# Nanobody mutations against a dinitrogenase iron-molybdenum cofactor biosynthesis protein

Target, from Bacteroidota (possibly one domain of the protein): MIAITSTGNTLLAGIDKYFARCSYFLLFNETDGSHIFIENNCRTAKENAGLLAVDMLLKKGVRKVISGEFGMKVKSVLDEKKIQMILISDINKTINDIITLLKGK

Starting nanobody: EVQLVESGGGLVQTGDSLRLSCAASGSISNIFLTAWFRQAPGKQRELVARVIFDDSIYYADFAKVRFTISRDTAKQTVYLQMSSLRPEDTAVYYCAVLDSAGIYWGQGTQVTVSS

Predicted starting complex, target first:
Amino acid sequence: MIAITSTGNTLLAGIDKYFARCSYFLLFNETDGSHIFIENNCRTAKENAGLLAVDMLLKKGVRKVISGEFGMKVKSVLDEKKIQMILISDINKTINDIITLLKGK
Amino acid sequence: EVQLVESGGGLVQTGDSLRLSCAASGSISNIFLTAWFRQAPGKQRELVARVIFDDSIYYADFAKVRFTISRDTAKQTVYLQMSSLRPEDTAVYYCAVLDSAGIYWGQGTQVTVSS
């Protein structure tokens, strides 16, 4: 399972710059090529939003995360949980641009 | 700036094999994914195969048996070994790379399979 931070809940949305405070996650299933958007309910947490988001993603079987940025605290937690981090800094890429490379359509 | 160069295409007969190469030139920071796409005349571009940095591989259904993707990380090169070629494999084959800076596409290499 790959998680991609998203600014919205459609494939036309961009990659969200933030991991812990992103608006949505796209969850891509590497086995069957399906995807689903989930709202990031952790984004409004007063404290430990990043740790909460990592725990939620782990429970969904996420082992790879794509984001525009990762905070220092989040990086250490993701490393500890053996979740691979992929940084994509090109702000002009949509979620669809990434999904197309993963499954073709 | 990164440039991707495909090579190895050509005219072959049904049943033949070809090995396509996609070589990257220039500075590439940490490749996440390399993919092969193809586009036949009058059709949409379609994924053939892709490999990600942990060596996880995906093949389209038409490619699963007859095609093999592989890579040489030291040379920054990805290969597509195509065997048992059929006329319906006739297409321009493109490679694409996703790294931290973005997505890059090659110019494509023509594969033509005659009956």

The site spans a helical stretch of the target, including Asp97, Leu101 and Leu102, and strands carrying Lys64, Ile86 and Ile88, with loops bearing Glu30 and Ser89 at its edges. The nanobody meets it with all three binding loops (CDR1, CDR2 and CDR3) and part of its framework. Numbering is sequential along each chain and follows no antibody scheme.

Every structure and binding outcome here is computed, not measured. Each variant is compared with the parent, the best design so far, and mutations carry forward only when a variant becomes the new parent. Mutations are always in the nanobody.

## Isoleucine 103 to valine

Problem: What happens when isoleucine 103, in CDR3, is shortened to valine?

Solution: The mutation is predicted to diminish binding sharply. Ile103 lies against target Lys93, Asp97 and Leu101, whereas the valine variant cannot be placed reliably on the target. The missing methyl group may be needed to fill this space.

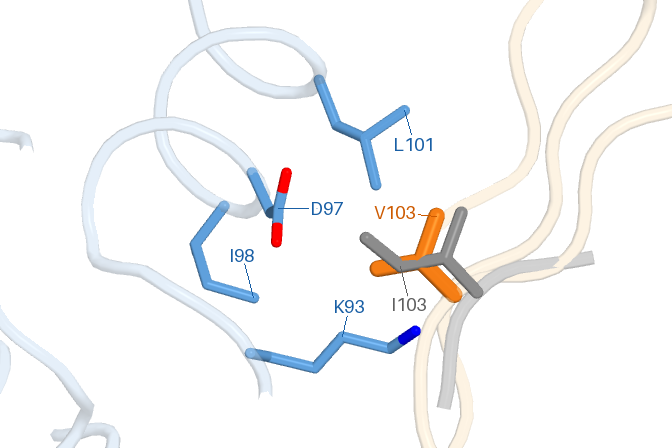
Isoleucine 103 to valine near target Lys93, Asp97 and Leu101, with the old side chain gray, the new one orange and target residues blue. In every panel, a dashed line is a polar contact in that particular model; the text follows the consensus of the predictions, so the two can differ.

## Leucine 98 to threonine

Problem: How does changing leucine 98 to threonine affect the CDR3 interface?

Solution: It is predicted to diminish binding greatly. Leu98 nestles among target Ile88, Ile98 and Leu101; with threonine, no dependable complex emerges. A shorter, polar side chain probably suits this oily patch poorly.

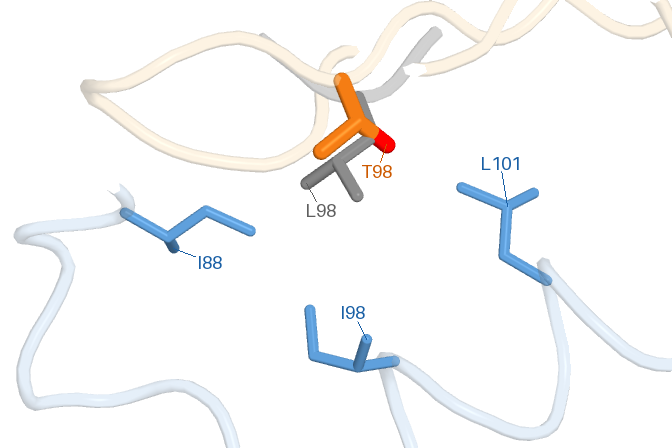
Leucine 98 to threonine near target Ile88, Ile98 and Leu101.

## Alanine 35 to threonine

Problem: What follows from mutating alanine 35 to threonine in CDR1?

Solution: Predicted binding is essentially unchanged. Ala35 has no lasting contact, while threonine hydrogen-bonds to the backbone of target Leu101. Nanobody Arg50 also gains a bond to the backbone of target Glu30. New hydrogen bonds need not pay, perhaps because they replace bonds to water.

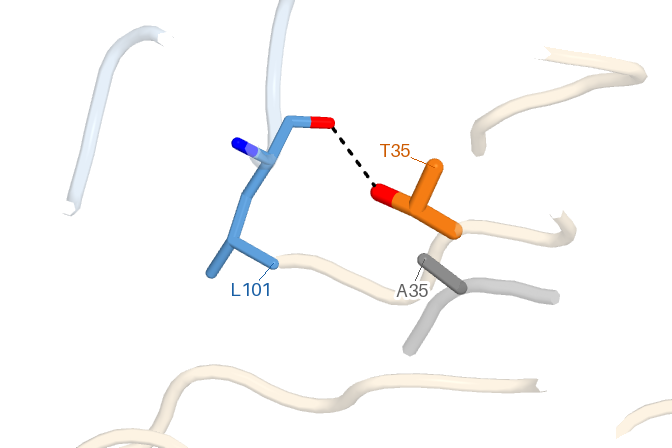
Alanine 35 to threonine near target Leu101.

## Serine 56 to aspartate

Problem: What does mutating serine 56 to aspartate do in CDR2?

Solution: This is predicted to boost binding, and the variant becomes the parent. Ser56 makes no stable contact; aspartate rests against target Lys64 and forms a salt bridge with it. That pairing may outweigh the like charge of nearby target Glu30. The explanation is incomplete, since nanobody Asp54 gives up its own bridge to that lysine, and Phe32 and Leu33 lose some packing.

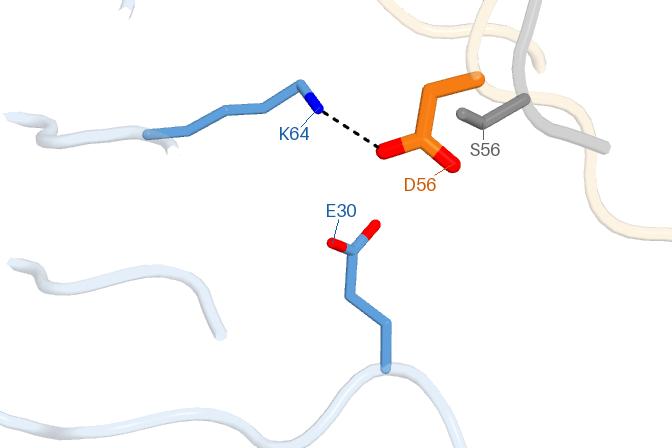
Serine 56 to aspartate near target Glu30 and Lys64.

## Leucine 33 to isoleucine

Problem: Does changing leucine 33 to isoleucine, in CDR1, matter?

Solution: Predicted binding stays about level. Leucine sits against target Leu101, while isoleucine only grazes Leu101 and Leu102. Nanobody Ile52 gains packing on target Leu102 and Asp56 loses packing on target Lys64, so the shifts may cancel.

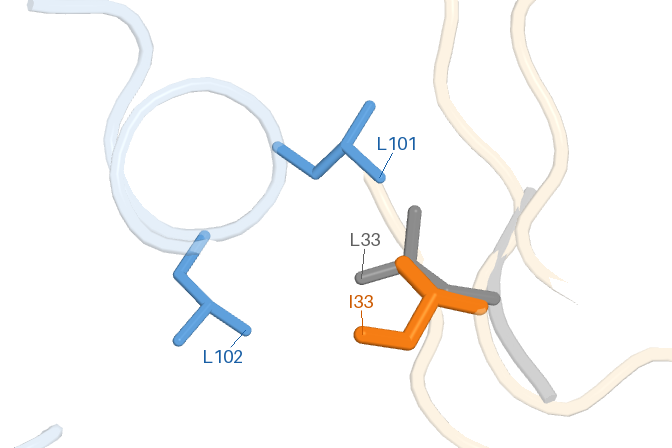
Leucine 33 to isoleucine near target Leu101 and Leu102.

## Serine 100 to arginine

Problem: How does the design fare with serine 100 to arginine in CDR3?

Solution: Arginine is predicted to boost binding and joins the parent. Both residues make a backbone-to-backbone hydrogen bond with target Ser89, but arginine also lies against target Leu87. Nanobody Phe32 gains contact with target Ile88 as well. The added packing is a likelier cause than the charge, as no salt bridge appears.

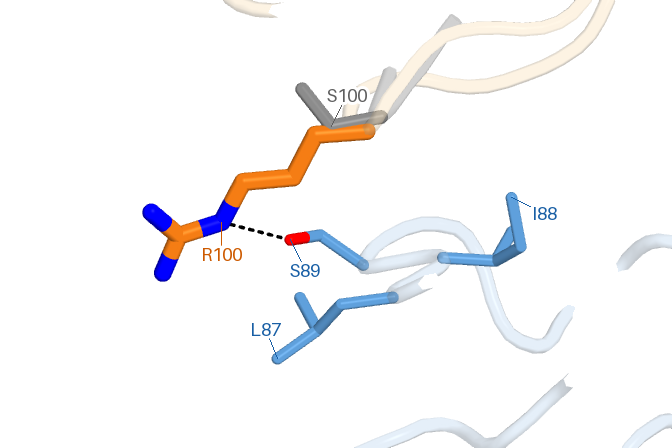
Serine 100 to arginine near target Leu87, Ile88 and Ser89.

## Phenylalanine 53 to asparagine

Problem: What is the effect of phenylalanine 53 to asparagine in CDR2?

Solution: The swap is predicted to diminish binding steeply. The ring covers target Lys64, Gln84 and Ile86, while asparagine offers just a hydrogen bond to Gln84. Among other shifts, nanobody Arg50 loses a salt bridge to target Glu30. The polar bond apparently cannot replace the ring's coverage in this parent.

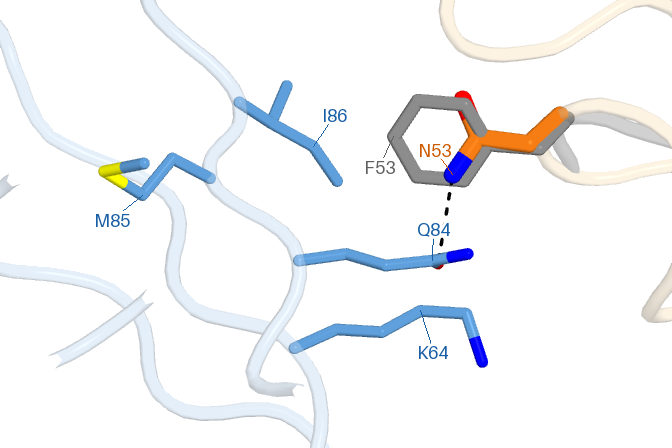
Phenylalanine 53 to asparagine near target Lys64, Gln84 and Ile86.

## Asparagine 30 to glycine, arginine 100 to serine

Problem: What happens when asparagine 30 to glycine, in CDR1, accompanies arginine 100 to serine?

Solution: The pair is predicted to diminish binding. Nanobody position 30 has no consistent contact either way. Ser100 keeps the backbone bond to target Ser89 but gives up packing on target Leu87. This fits the earlier gain from arginine, though glycine may contribute.

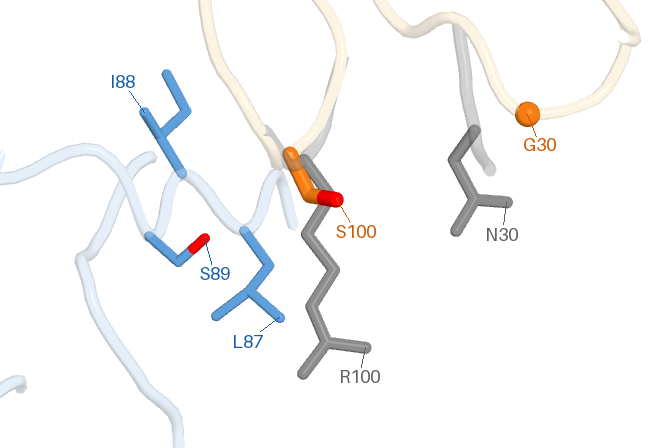
Arginine 100 to serine and asparagine 30 to glycine, with target Leu87, Ile88 and Ser89.

## Aspartate 56 to serine, isoleucine 103 to valine

Problem: How do aspartate 56 to serine and isoleucine 103 to valine act together?

Solution: They are predicted to diminish binding severely, and the variant has no reliable placement. Serine removes the charge paired with target Lys64, and valine trims the side chain resting on the target's helix. Valine alone had a similar effect on the starting design, so it may suffice here.

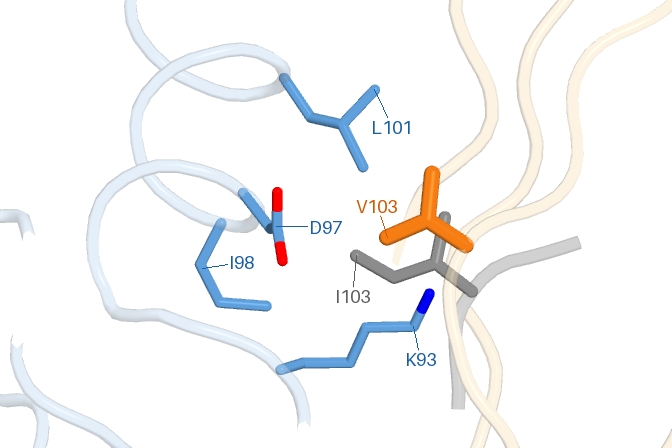
Isoleucine 103 to valine near target Lys93, Asp97 and Leu101.

## Phenylalanine 32 to histidine, leucine 33 to threonine

Problem: What comes of phenylalanine 32 to histidine with leucine 33 to threonine in CDR1?

Solution: Together they are predicted to diminish binding markedly. Phe32 lies on target Ile86, Leu87 and Ile88, and Leu33 on target Leu101. The variant yields no trustworthy complex. Two more polar side chains may suit this hydrophobic surface poorly, but their effects cannot be separated.

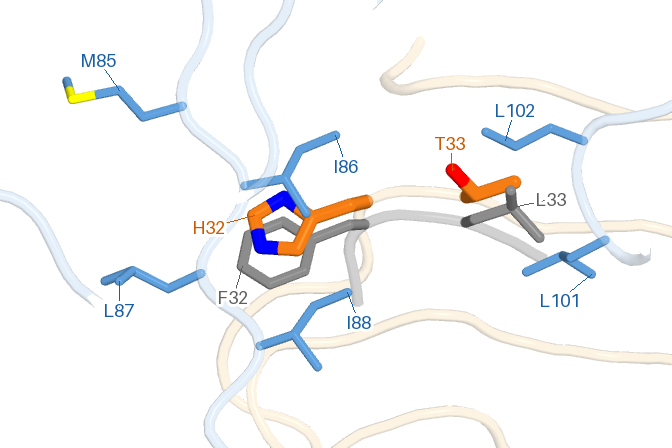
Phenylalanine 32 to histidine and leucine 33 to threonine near target Ile86, Leu87, Ile88 and Leu101.

## Arginine 100 to tyrosine

Problem: How does arginine 100 to tyrosine affect the design?

Solution: It makes little difference to predicted binding. Tyrosine keeps the packing on target Leu87 and the backbone bond to target Ser89, which it also leans against. This suggests that the position rewards reach more than charge.

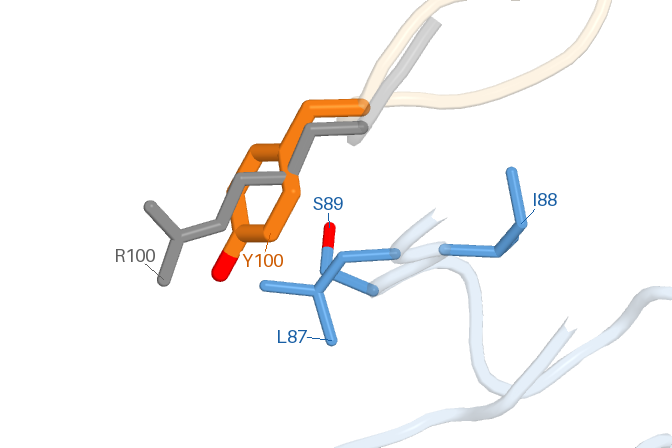
Arginine 100 to tyrosine near target Leu87 and Ser89.

## Phenylalanine 32 to glycine, isoleucine 52 to tryptophan

Problem: What results from phenylalanine 32 to glycine plus isoleucine 52 to tryptophan in CDR2?

Solution: The combination is predicted to boost binding, and both mutations enter the parent. Gly32 gives up the ring's packing and merely brushes target Gln84 and Ile86. Where Ile52 meets only target Lys64, tryptophan spans target Ile2, Lys64, Ile86 and Leu102. Nanobody Asp54 regains its salt bridge to target Lys64, while Phe53 loses contact with that lysine and target Ile86. Glycine may make room for the larger ring, but neither mutation is tested alone.

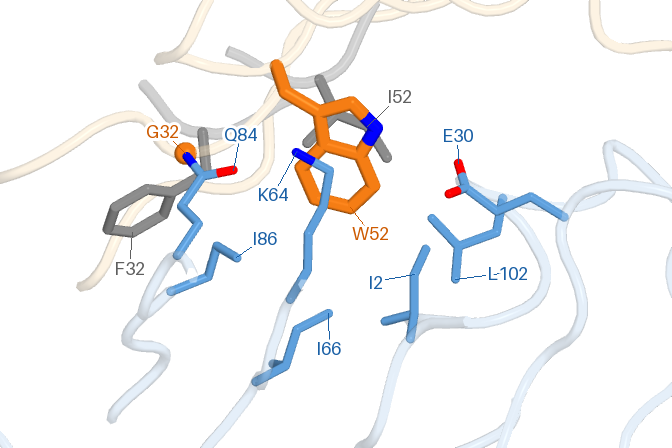
Isoleucine 52 to tryptophan and phenylalanine 32 to glycine near target Ile2, Lys64, Ile86 and Leu102.

## Tyrosine 58 to tryptophan, glycine 102 to aspartate

Problem: How does the design respond to tyrosine 58 to tryptophan in CDR2 with glycine 102 to aspartate in CDR3?

Solution: These mutations are predicted to diminish binding heavily. Nanobody position 58 trades a glancing contact with target Glu30 for packing on target Gly104. Gly102 skims target Ile88 and Asp90; aspartate forms a salt bridge with target Lys93 but sits near the like-charged Asp90. Nanobody Leu47, Leu98 and Ile103 all lose some packing. This variant alone cannot tell which mutation is responsible.

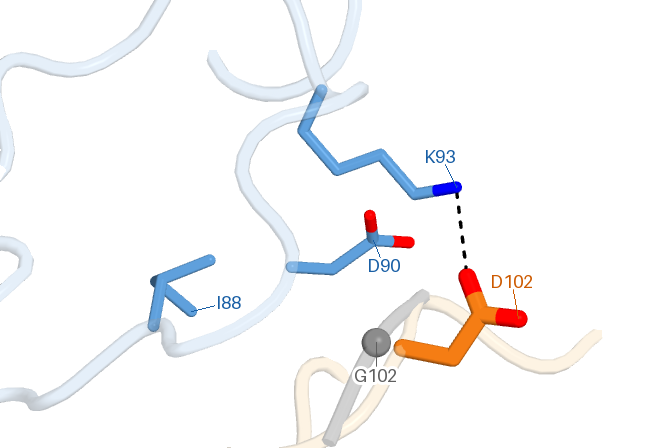
Glycine 102 to aspartate near target Ile88, Asp90 and Lys93.

## Aspartate 56 to tryptophan, arginine 100 to serine

Problem: What do aspartate 56 to tryptophan and arginine 100 to serine do in combination?

Solution: The variant is predicted to diminish binding substantially. Trp56 only grazes target Glu30 and Lys64, losing the salt bridge, and Ser100 no longer reaches target Leu87. Nanobody Leu98 and Ile103 also lose contacts. Both mutations undo earlier gains, so both plausibly contribute.

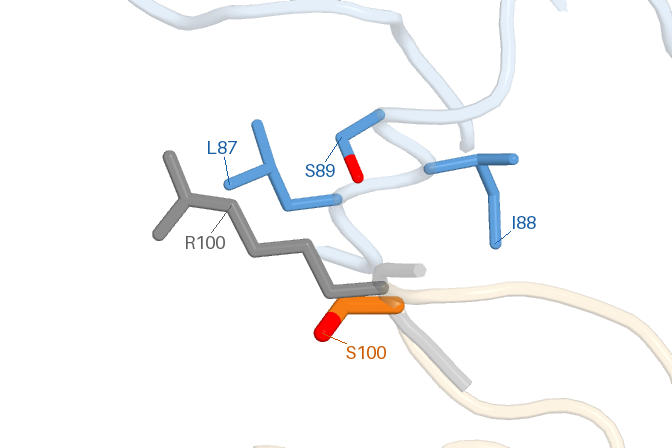
Arginine 100 to serine near target Leu87 and Ser89.

## Tryptophan 52 to tyrosine, isoleucine 103 to leucine

Problem: What follows from tryptophan 52 to tyrosine with isoleucine 103 to leucine?

Solution: Although conservative, the pair is predicted to diminish binding sharply. Tyr52 gains a hydrogen bond to target Glu30 but loses target Leu102. Leu103 retains only target Leu101, dropping Ile88, Lys93 and Asp97. Exact shape seems to matter, though either mutation could be the cause.

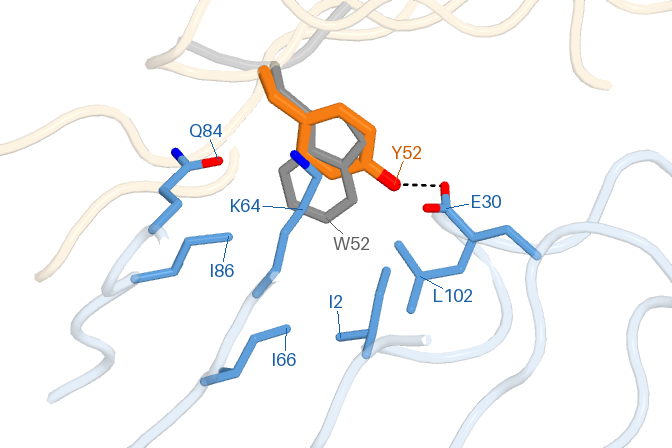
Tryptophan 52 to tyrosine near target Ile2, Glu30, Lys64, Ile86 and Leu102.

## Glycine 102 to aspartate

Problem: What does glycine 102 to aspartate do alone?

Solution: By itself, it is predicted to diminish binding greatly. Aspartate again replaces glycine's light contacts with a salt bridge to target Lys93, while nanobody Leu98 loses target Ile86 and Ile103 loses target Ile88. The added side chain may displace CDR3, costing more in packing than the bridge returns.

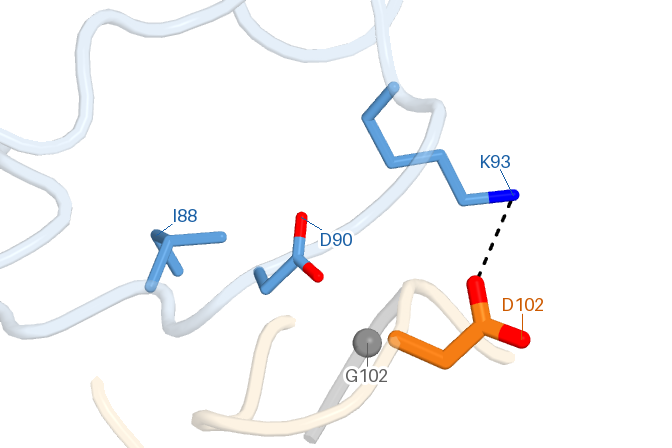
Glycine 102 to aspartate near target Ile88, Asp90 and Lys93.

## Tyrosine 58 to tryptophan

Problem: What does tyrosine 58 to tryptophan do alone?

Solution: Predicted binding holds steady. Either ring only brushes target Glu30, and nanobody Leu47 gains contact with target Leu102. This points to Asp102 as the main liability in the earlier double mutant.

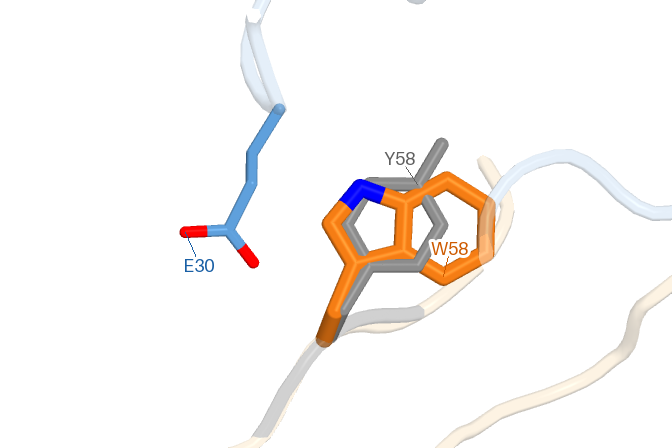
Tyrosine 58 to tryptophan near target Glu30.

## The resulting design

The best design carries serine 56 to aspartate, serine 100 to arginine, phenylalanine 32 to glycine and isoleucine 52 to tryptophan. Together they are predicted to boost binding greatly over the start, with a confidently modelled interface.

Final nanobody: EVQLVESGGGLVQTGDSLRLSCAASGSISNIGLTAWFRQAPGKQRELVARVWFDDDIYYADFAKVRFTISRDTAKQTVYLQMSSLRPEDTAVYYCAVLDRAGIYWGQGTQVTVSS

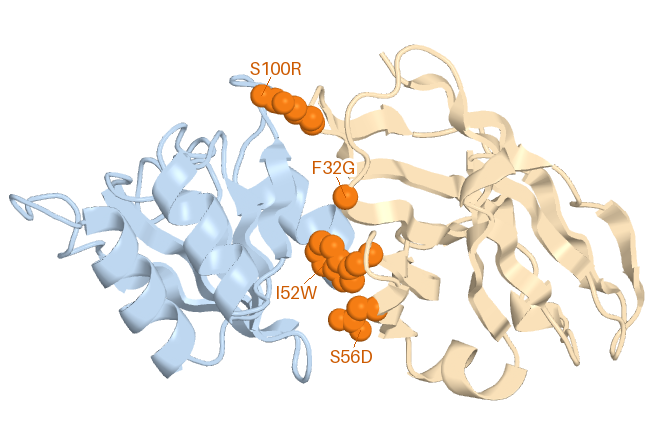
The final complex, with the target pale blue, the nanobody pale orange and side chains that differ from the start as orange spheres.

## What this target wants from a binder

The predictions favor close hydrophobic packing across the target's helix and strands. Nanobody Leu98 and Ile103 cover target Ile88 and Leu101, with Leu33, Phe37 and Trp105 also meeting that leucine. In CDR2, they favor Trp52, paired with Gly32, stretching from target Ile2 to Leu102.

Around this core, the favored design offers Asp54 and Asp56 to target Lys64, and Arg50 to target Glu30. Nanobody position 100 suits a large side chain, arginine or tyrosine, that reaches target Leu87 while its backbone bonds to target Ser89.

The predictions argue against shortening nanobody Ile103, making Leu98 small and polar, or replacing Gly102 with aspartate. Asparagine in place of Phe53 is also disfavored, at least before Trp52 arrives. Here, a new hydrogen bond or salt bridge seldom makes up for lost packing.